The binder covers a largely aromatic patch on a thioredoxin family protein from Bacteroidota, where tryptophan and phenylalanine side chains lie among exposed backbone groups, with charged residues around the rim. It is a 63-residue minibinder with two helices joined by a loop.

Target sequence: MVPGKQDLYAQKTESQNSFQVYKVYADAGYELKYAKERALKAHKNIIIFVGGNWCVWCKRLDAFLNNDPQITAALGEYEVMHINYSKENKNEKILAELNNPQQFGFPVIVLLDDKGNYMATQNTGDLESGKSYSKEKVMDFLHKWSFKNINNQ

Starting binder: EEEEEEEENELFIDAMMALDEAQFKIIQLYGEDGSPEVREILDAMDEIRRAMKKLMREKKEKQ

Here is the predicted structure of the unmutated complex.
């Protein structure tokens, strides 16, 4: 089936006008279960972005991470997951199991190893540069926690 | 104790979410590259956010 031009325009306009990276109504505990299975099979550590579509700096981080091929390649070494925190769905049970990263504000990053064991919480304020992020700091961070680096490969 | 710390965390998170919601709406109304006044407002909101995070971090370290 080939959608009409009007349908494509409406779909494209909606995507361009709103930031929807975070799945507001998803059960993040359920999603993490499957992320852990994929991570183990792929020999990847898990990087979890915690935030929401209401969050200005979450939008800035997402734009930054998708704007550079080197950063995109570095993220490819991880199982990437997003956990929504919003008035509609706070995912409180799973976030408590991850040491309540929301207490540090948003966005915040949680690192798990390939078996799903907690490794670290990274305050993304430490990675900021101006109204965006520092490529050098973000690349160093992604290398530091990668499966290959953690396991001396 | 633990109850007081949880209430403080909820207040902090609520305040941060309200600030970000307001900033997001201002950007929707005027654009991020709007007038000098809009840029001044957005810059001030970023500074307030950084100050709030610093205050909360310092409070937790003293507890």
């Amino acid at each position: 089936m080939v959608p009409g031009k009007q349908d494509l325009y409406a779909q494209k306009t909606e995507s361009q006008n709103s930031f929807q990276v975070y799945k507001v109504y998803a059960d993040a505990g359920y999603e993490l279960k499957y992320a852990k299975e994929r991570a183990l099979k792929a020999h990847k550590n898990i990087i979890i972005f915690v935030g929401g579509n209401w969050c200005v700096w979450c939008k800035r981080l997402d734009a930054f991470l998708n704007n550079d091929p080197q950063i995109t390649a570095a993220l490819g070494e991880y199982e990437v997951m997003h956990i929504n925190y919003s008035k509609e769905n706070k995912n409180e049970k799973i976030l408590a199991e991850l040491n309540n990263p929301q207490q540090f504000g948003f966005p915040v990053i949680v690192l798990l190893d390939d078996k799903g064991n907690y490794m670290a919480t990274q305050n993304t304020g430490d990675l900021e540069s101006g109204k965006s992020y520092s490529k050098e700091k973000v690349m160093d961070f992604l290398h530091k926690w990668s499966f290959k680096n953690i396991n001396n490969q | 104790e633990e109850e007081e710390e949880e209430e403080e965390n909820e207040l902090f998170i609520d305040a941060m979410m309200a600030l970000d919601e307001a900033q997001f709406k201002i950007i929707q109304l005027y654009g991020e590259d709007g007038s000098p006044e809009v840029r001044e407002i957005l810059d001030a909101m970023d500074e307030i956010r950084r100050a709030m995070k610093k205050l909360m971090r310092e409070k937790k370290e003293k507890q």

All structures and changes in binding here are predicted by a computational model, not measured.

## Positions 17 and 53

What happens with M17L in the binder's first helix and K53F in its second? The variant ranks lower than the starting design, which is kept. M17 lies against the target's W54, Y85 and S86, while K53 only grazes target residues 104 to 106. The variant cannot be placed reliably, so contacts cannot show which mutation is responsible.

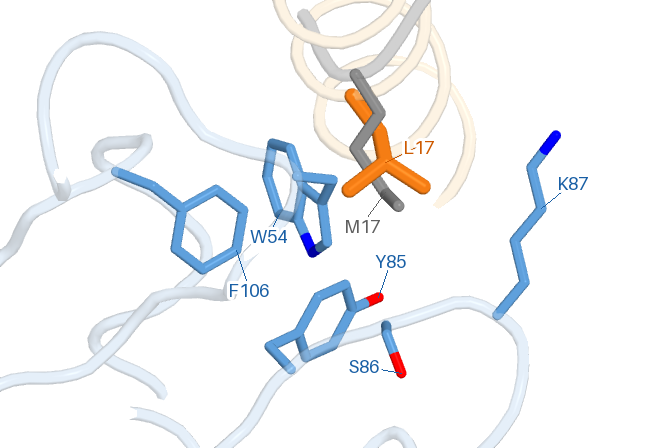
M17L near the target's W54, Y85 and S86, with the old side chain gray, the new one orange and target residues blue. These views use one predicted model apiece and draw its polar contacts as dashes; the text follows the consensus of the predictions, so the two can differ.

## Position 46

How does D46E fare in the second helix? The ranking is essentially unchanged, so D46 stays. Both acids hydrogen-bond to and rest on the target's W57 and form a salt bridge with its R60. The longer glutamate drops the bridge to the target's K131, which small gains elsewhere may offset.

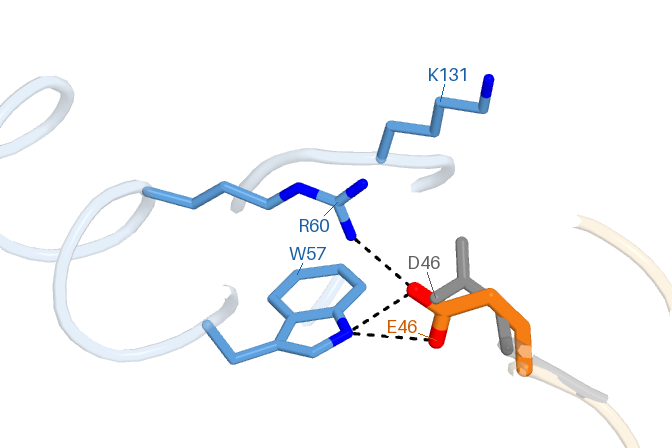
D46E with the target's W57, R60 and K131.

## Position 9

What does N9A do early in the first helix? It makes no appreciable difference and is not kept. N9 merely brushes the target's Q103 and alanine makes no lasting contact, so there seems little to lose.

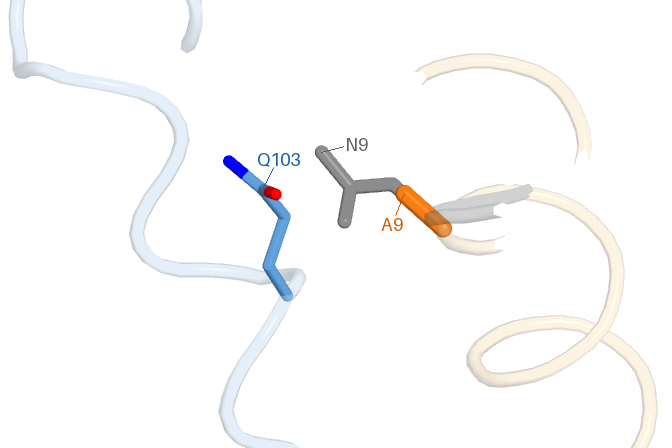
N9A beside the target's Q103.

## Positions 24 and 57

What about F24W and R57M, one in each helix? The variant ranks level with the starting design and is set aside. Both original side chains hardly reach the target. The larger W24 lies against the target's Q16, V56 and K59 and hydrogen-bonds to its W54 backbone, while M57 meets its F104. Extra contact alone evidently does not ensure a gain.

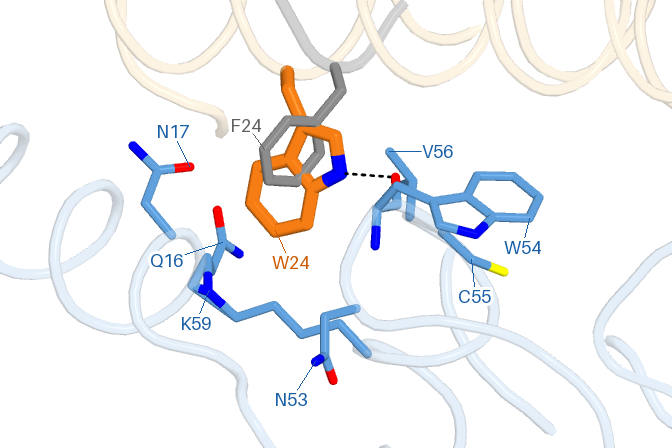
F24W with the target's Q16, W54, V56 and K59.

## Position 20

How does the calculation treat D20N in the first helix? The modelled interface improves, making this the best design so far. D20 rests against the target's W54 and C55. Asparagine keeps those contacts, adds V56 and hydrogen-bonds to the backbone of W54 and V56. A neutral amide probably suits this site because it can donate hydrogen bonds and is less costly to bury than a charge.

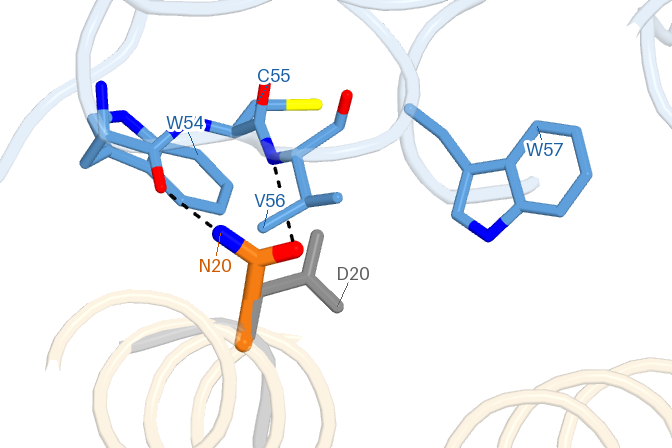
D20N among the target's W54, C55, V56 and W57.

## Position 20 again

And N20Q, which lengthens that side chain? It ranks higher and is carried forward. Glutamine lies against the target's W54, C55 and W57, and its backbone hydrogen bonds go to V56, W57 and F106. The extra methylene appears to let the amide reach across to a second target segment.

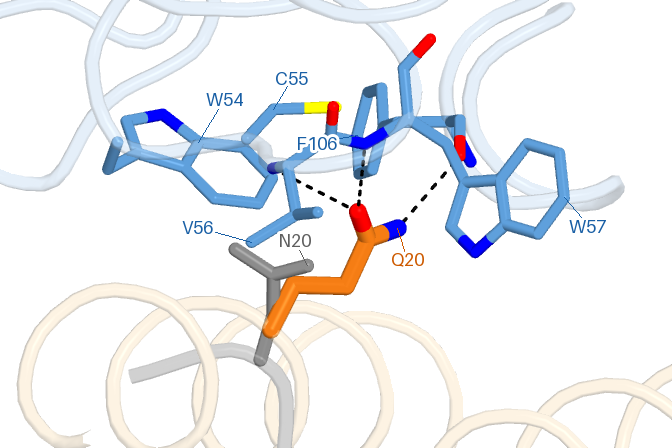
N20Q with the target's W54, C55, V56, W57 and F106.

## Positions 9, 27 and 32

What follows from N9F and I27M in the first helix, with E32R in the loop? The modelled interface deteriorates sharply, and all are discarded. F9 only skims the target's Q103, as N9 does, and M27 preserves the contact with its V56. R32, however, loses the salt bridge from E32 to the target's R60. Charge reversal is the likeliest cause, though it is not tested alone.

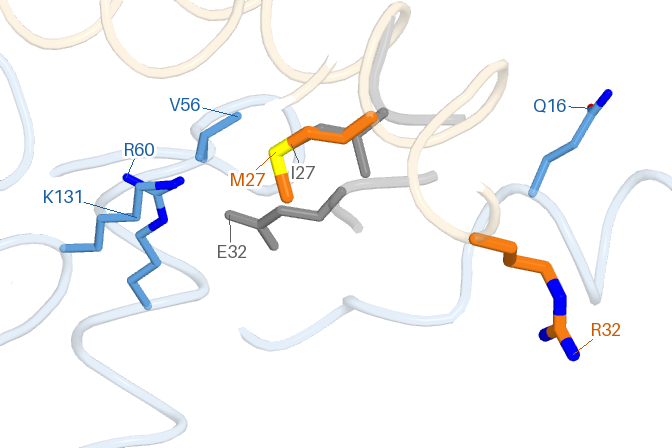
I27M and E32R with the target's V56 and R60.

## Position 21

What is the effect of E21P within the first helix? The calculation disfavors it, and E21 stays. Proline still touches the target's W54 but gives up glutamate's salt bridge to K87. Lacking a backbone NH, it may also distort the helix, consistent with contacts lost at binder positions 13, 24 and 28.

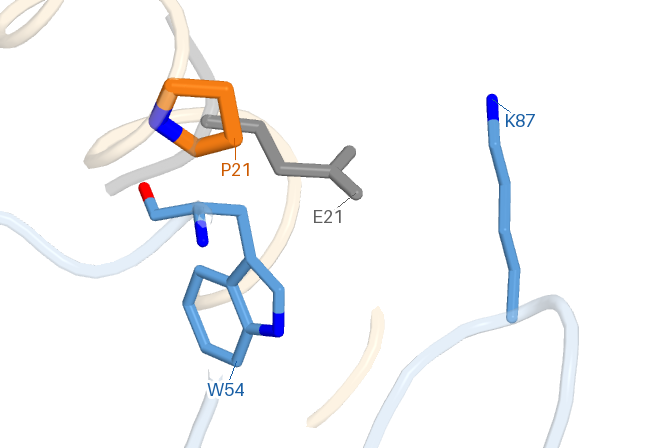
E21P beside the target's W54 and K87.

## Positions 27, 49 and 53

How do I27N, R49D and K53F perform together? They rank far below the best design so far and are dropped. N27 lets go of the target's V56. In the second helix, R49 lies on the target's W57, bonds to its F106 backbone and pairs with its E128; D49 makes only a hydrogen bond to W57 and may repel E128. F53 trades a hydrogen bond to the target's N123 for contact with G105 and G125. The binder's Q20 also loses its bonds to W57 and F106, so several causes are plausible.

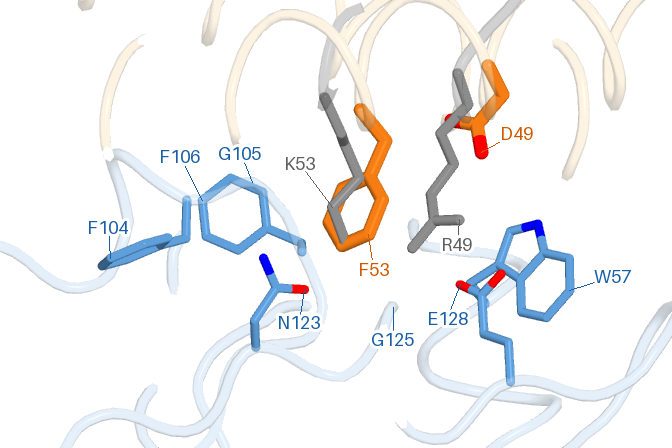
K53F and R49D with the target's W57, G105, N123, G125 and E128.

## Position 21 again

Where does E21D rank? It comes out lower and is not adopted. The charge is the same, but the shorter aspartate loses the salt bridge to the target's K87 and scarcely reaches W54. Reach seems to matter here.

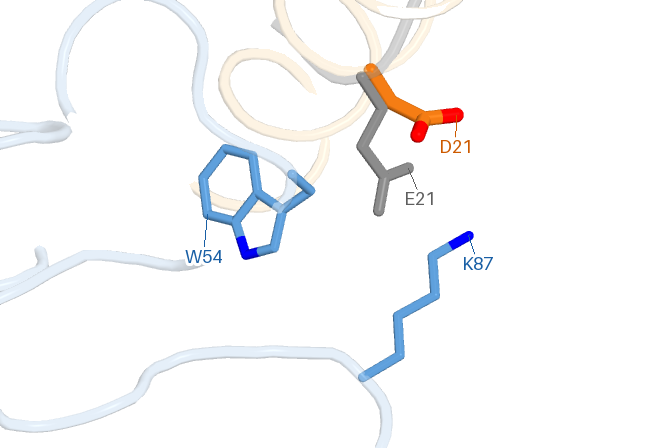
E21D beside the target's W54 and K87.

## Positions 43 and 49

What do D43Y and R49F do in the second helix? The ranking holds about steady, and neither is kept. Y43 gives up the salt bridge to the target's K131. F49 stays against the target's W57 but loses arginine's links to F106 and E128, while the binder's K53 takes over pairing with E128. That compensation may explain the tolerance.

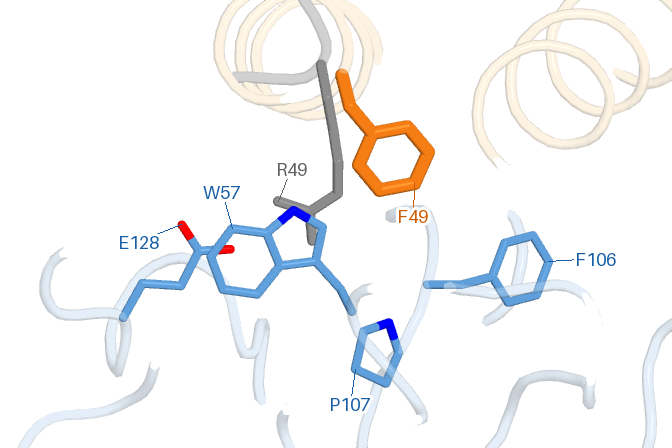
R49F with the target's W57, F106 and E128.

## Positions 21 and 46

What comes of combining E21V with D46Y? The modelled interface deteriorates, so the Q20 design stands. V21 touches the target's W54 but cannot pair with K87. Y46 stays on the target's W57 and gains contact with G130, but forfeits the W57 hydrogen bond and R60 salt bridge. The binder's R50 also loses its links to E128 and G130. Either mutation could be responsible.

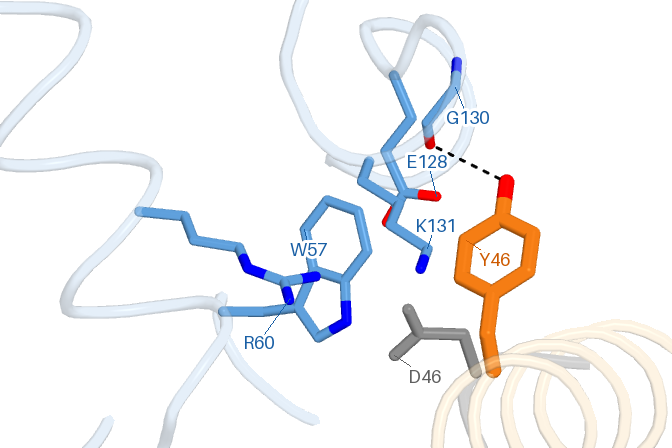
D46Y with the target's W57, R60, E128 and G130.

## Positions 43 and 60

How are D43N and K60A received in the second helix? The calculation favors the pair, and both are carried forward. N43 replaces the salt bridge to the target's K131 with a hydrogen bond. A60 loses lysine's hydrogen bond to the target's Q103 but nestles against Q103 and F104, and the binder's K53 gains bonds to the F104 and P107 backbone. A smaller side chain may let the helix settle closer, though the mutations' effects are not separated.

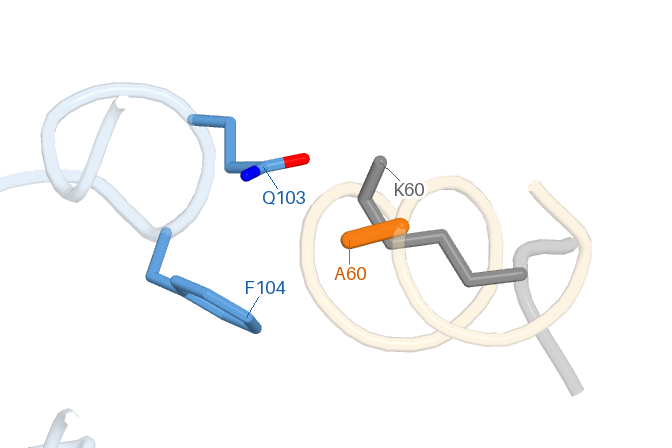
K60A against the target's Q103 and F104.

## Positions 9, 17 and 56

What results from N9R and M17F in the first helix, plus M56Q in the second? This variant ranks higher and becomes the best design so far. R9 reaches the target's Q103, which N9 does not steadily touch. F17 keeps methionine's contacts with the target's W54, Y85 and S86 and adds K87, while Q56 relinquishes those with Q103, F104 and G105. A ring plausibly fills the aromatic site at 17 better, but the gain belongs to the set.

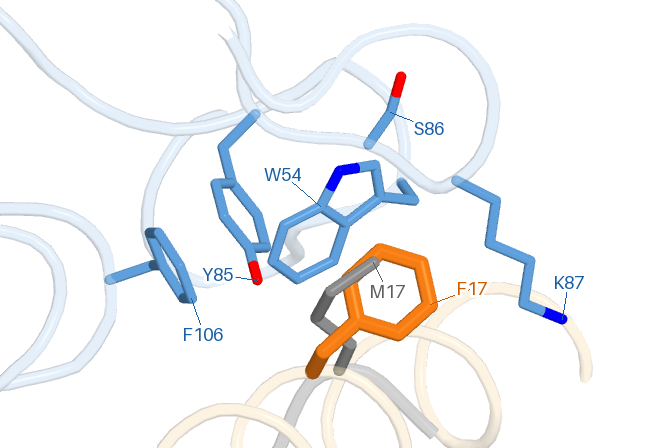
M17F among the target's W54, Y85, S86, K87 and F106.

## Positions 12, 14 and 43

What about F12Y and D14A in the first helix, with the reversal N43D? The variant is disfavored and left behind. Y12 keeps phenylalanine's contact with the target's Q103 but loses F104, and A14 drops a marginal contact with Y85. D43 turns the hydrogen bond to the target's K131 back into a salt bridge. Poorer packing at 12 or the returning charge could contribute; the contacts do not settle it.

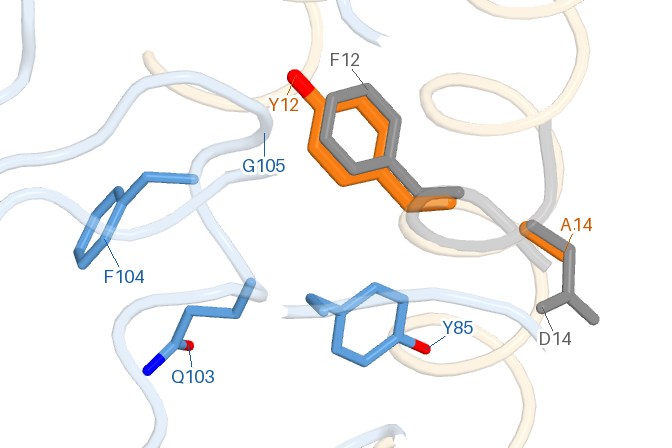
F12Y and D14A with the target's Y85, Q103 and F104.

## Positions 16, 21 and 27

How do M16I, E21M and I27V fare in the first helix? The modelled interface improves, and all are kept. I16 and V27 retain their predecessors' contacts with the target's G105 and V56, respectively. M21 trades the K87 salt bridge for packing on the target's W54. The binder's F17 and Q20 gain packing on F106, although Q20 loses its C55 contact and V56 backbone bond. No mutation is isolated, but the salt bridge appears dispensable here, perhaps because methionine has the length that proline, aspartate and valine lack.

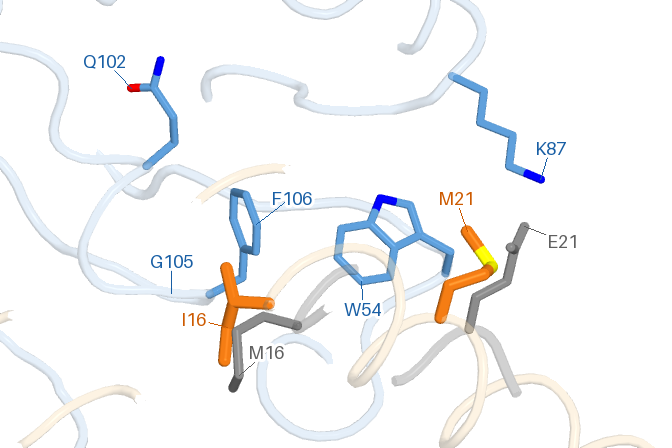
M16I and E21M with the target's W54, K87, G105 and F106.

## What the predictions favor

That last variant is the best overall, ranking far above the start with a confidently predicted interface. It carries N9R, M16I, M17F, D20Q, E21M, I27V, D43N, M56Q and K60A.

Final binder: EEEEEEEERELFIDAIFALQMAQFKIVQLYGEDGSPEVREILNAMDEIRRAMKKLQREKAEKQ

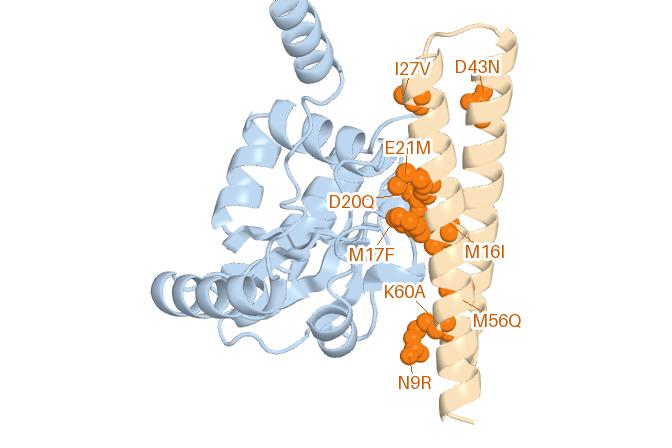
The final complex, with the target pale blue, the binder pale orange and side chains that differ from the start as orange spheres.

The clearest predicted preference is for a neutral amide at binder position 20, ideally glutamine, reaching the target's backbone between W54 and F106. Around it, the favored design has nonpolar side chains: F17 and M21 on the target's W54, I13 on Y85, I16 on G105 and V27 on V56. The binder's R9, F12 and A60 cover the target's Q103 and F104. These choices come from combined mutations or the starting sequence, so they are individually less certain.

Toward the rim, the predictions favor keeping an acid at binder position 32 opposite the target's R60, an acid at 46 bonded to W57, and arginines at 49 and 50 near E128, although a variant with F49 holds level. They disfavor proline or a short acid at 21 and, on weaker evidence from combinations, charge reversal at 32 or 49, asparagine at 27 and phenylalanine at 53.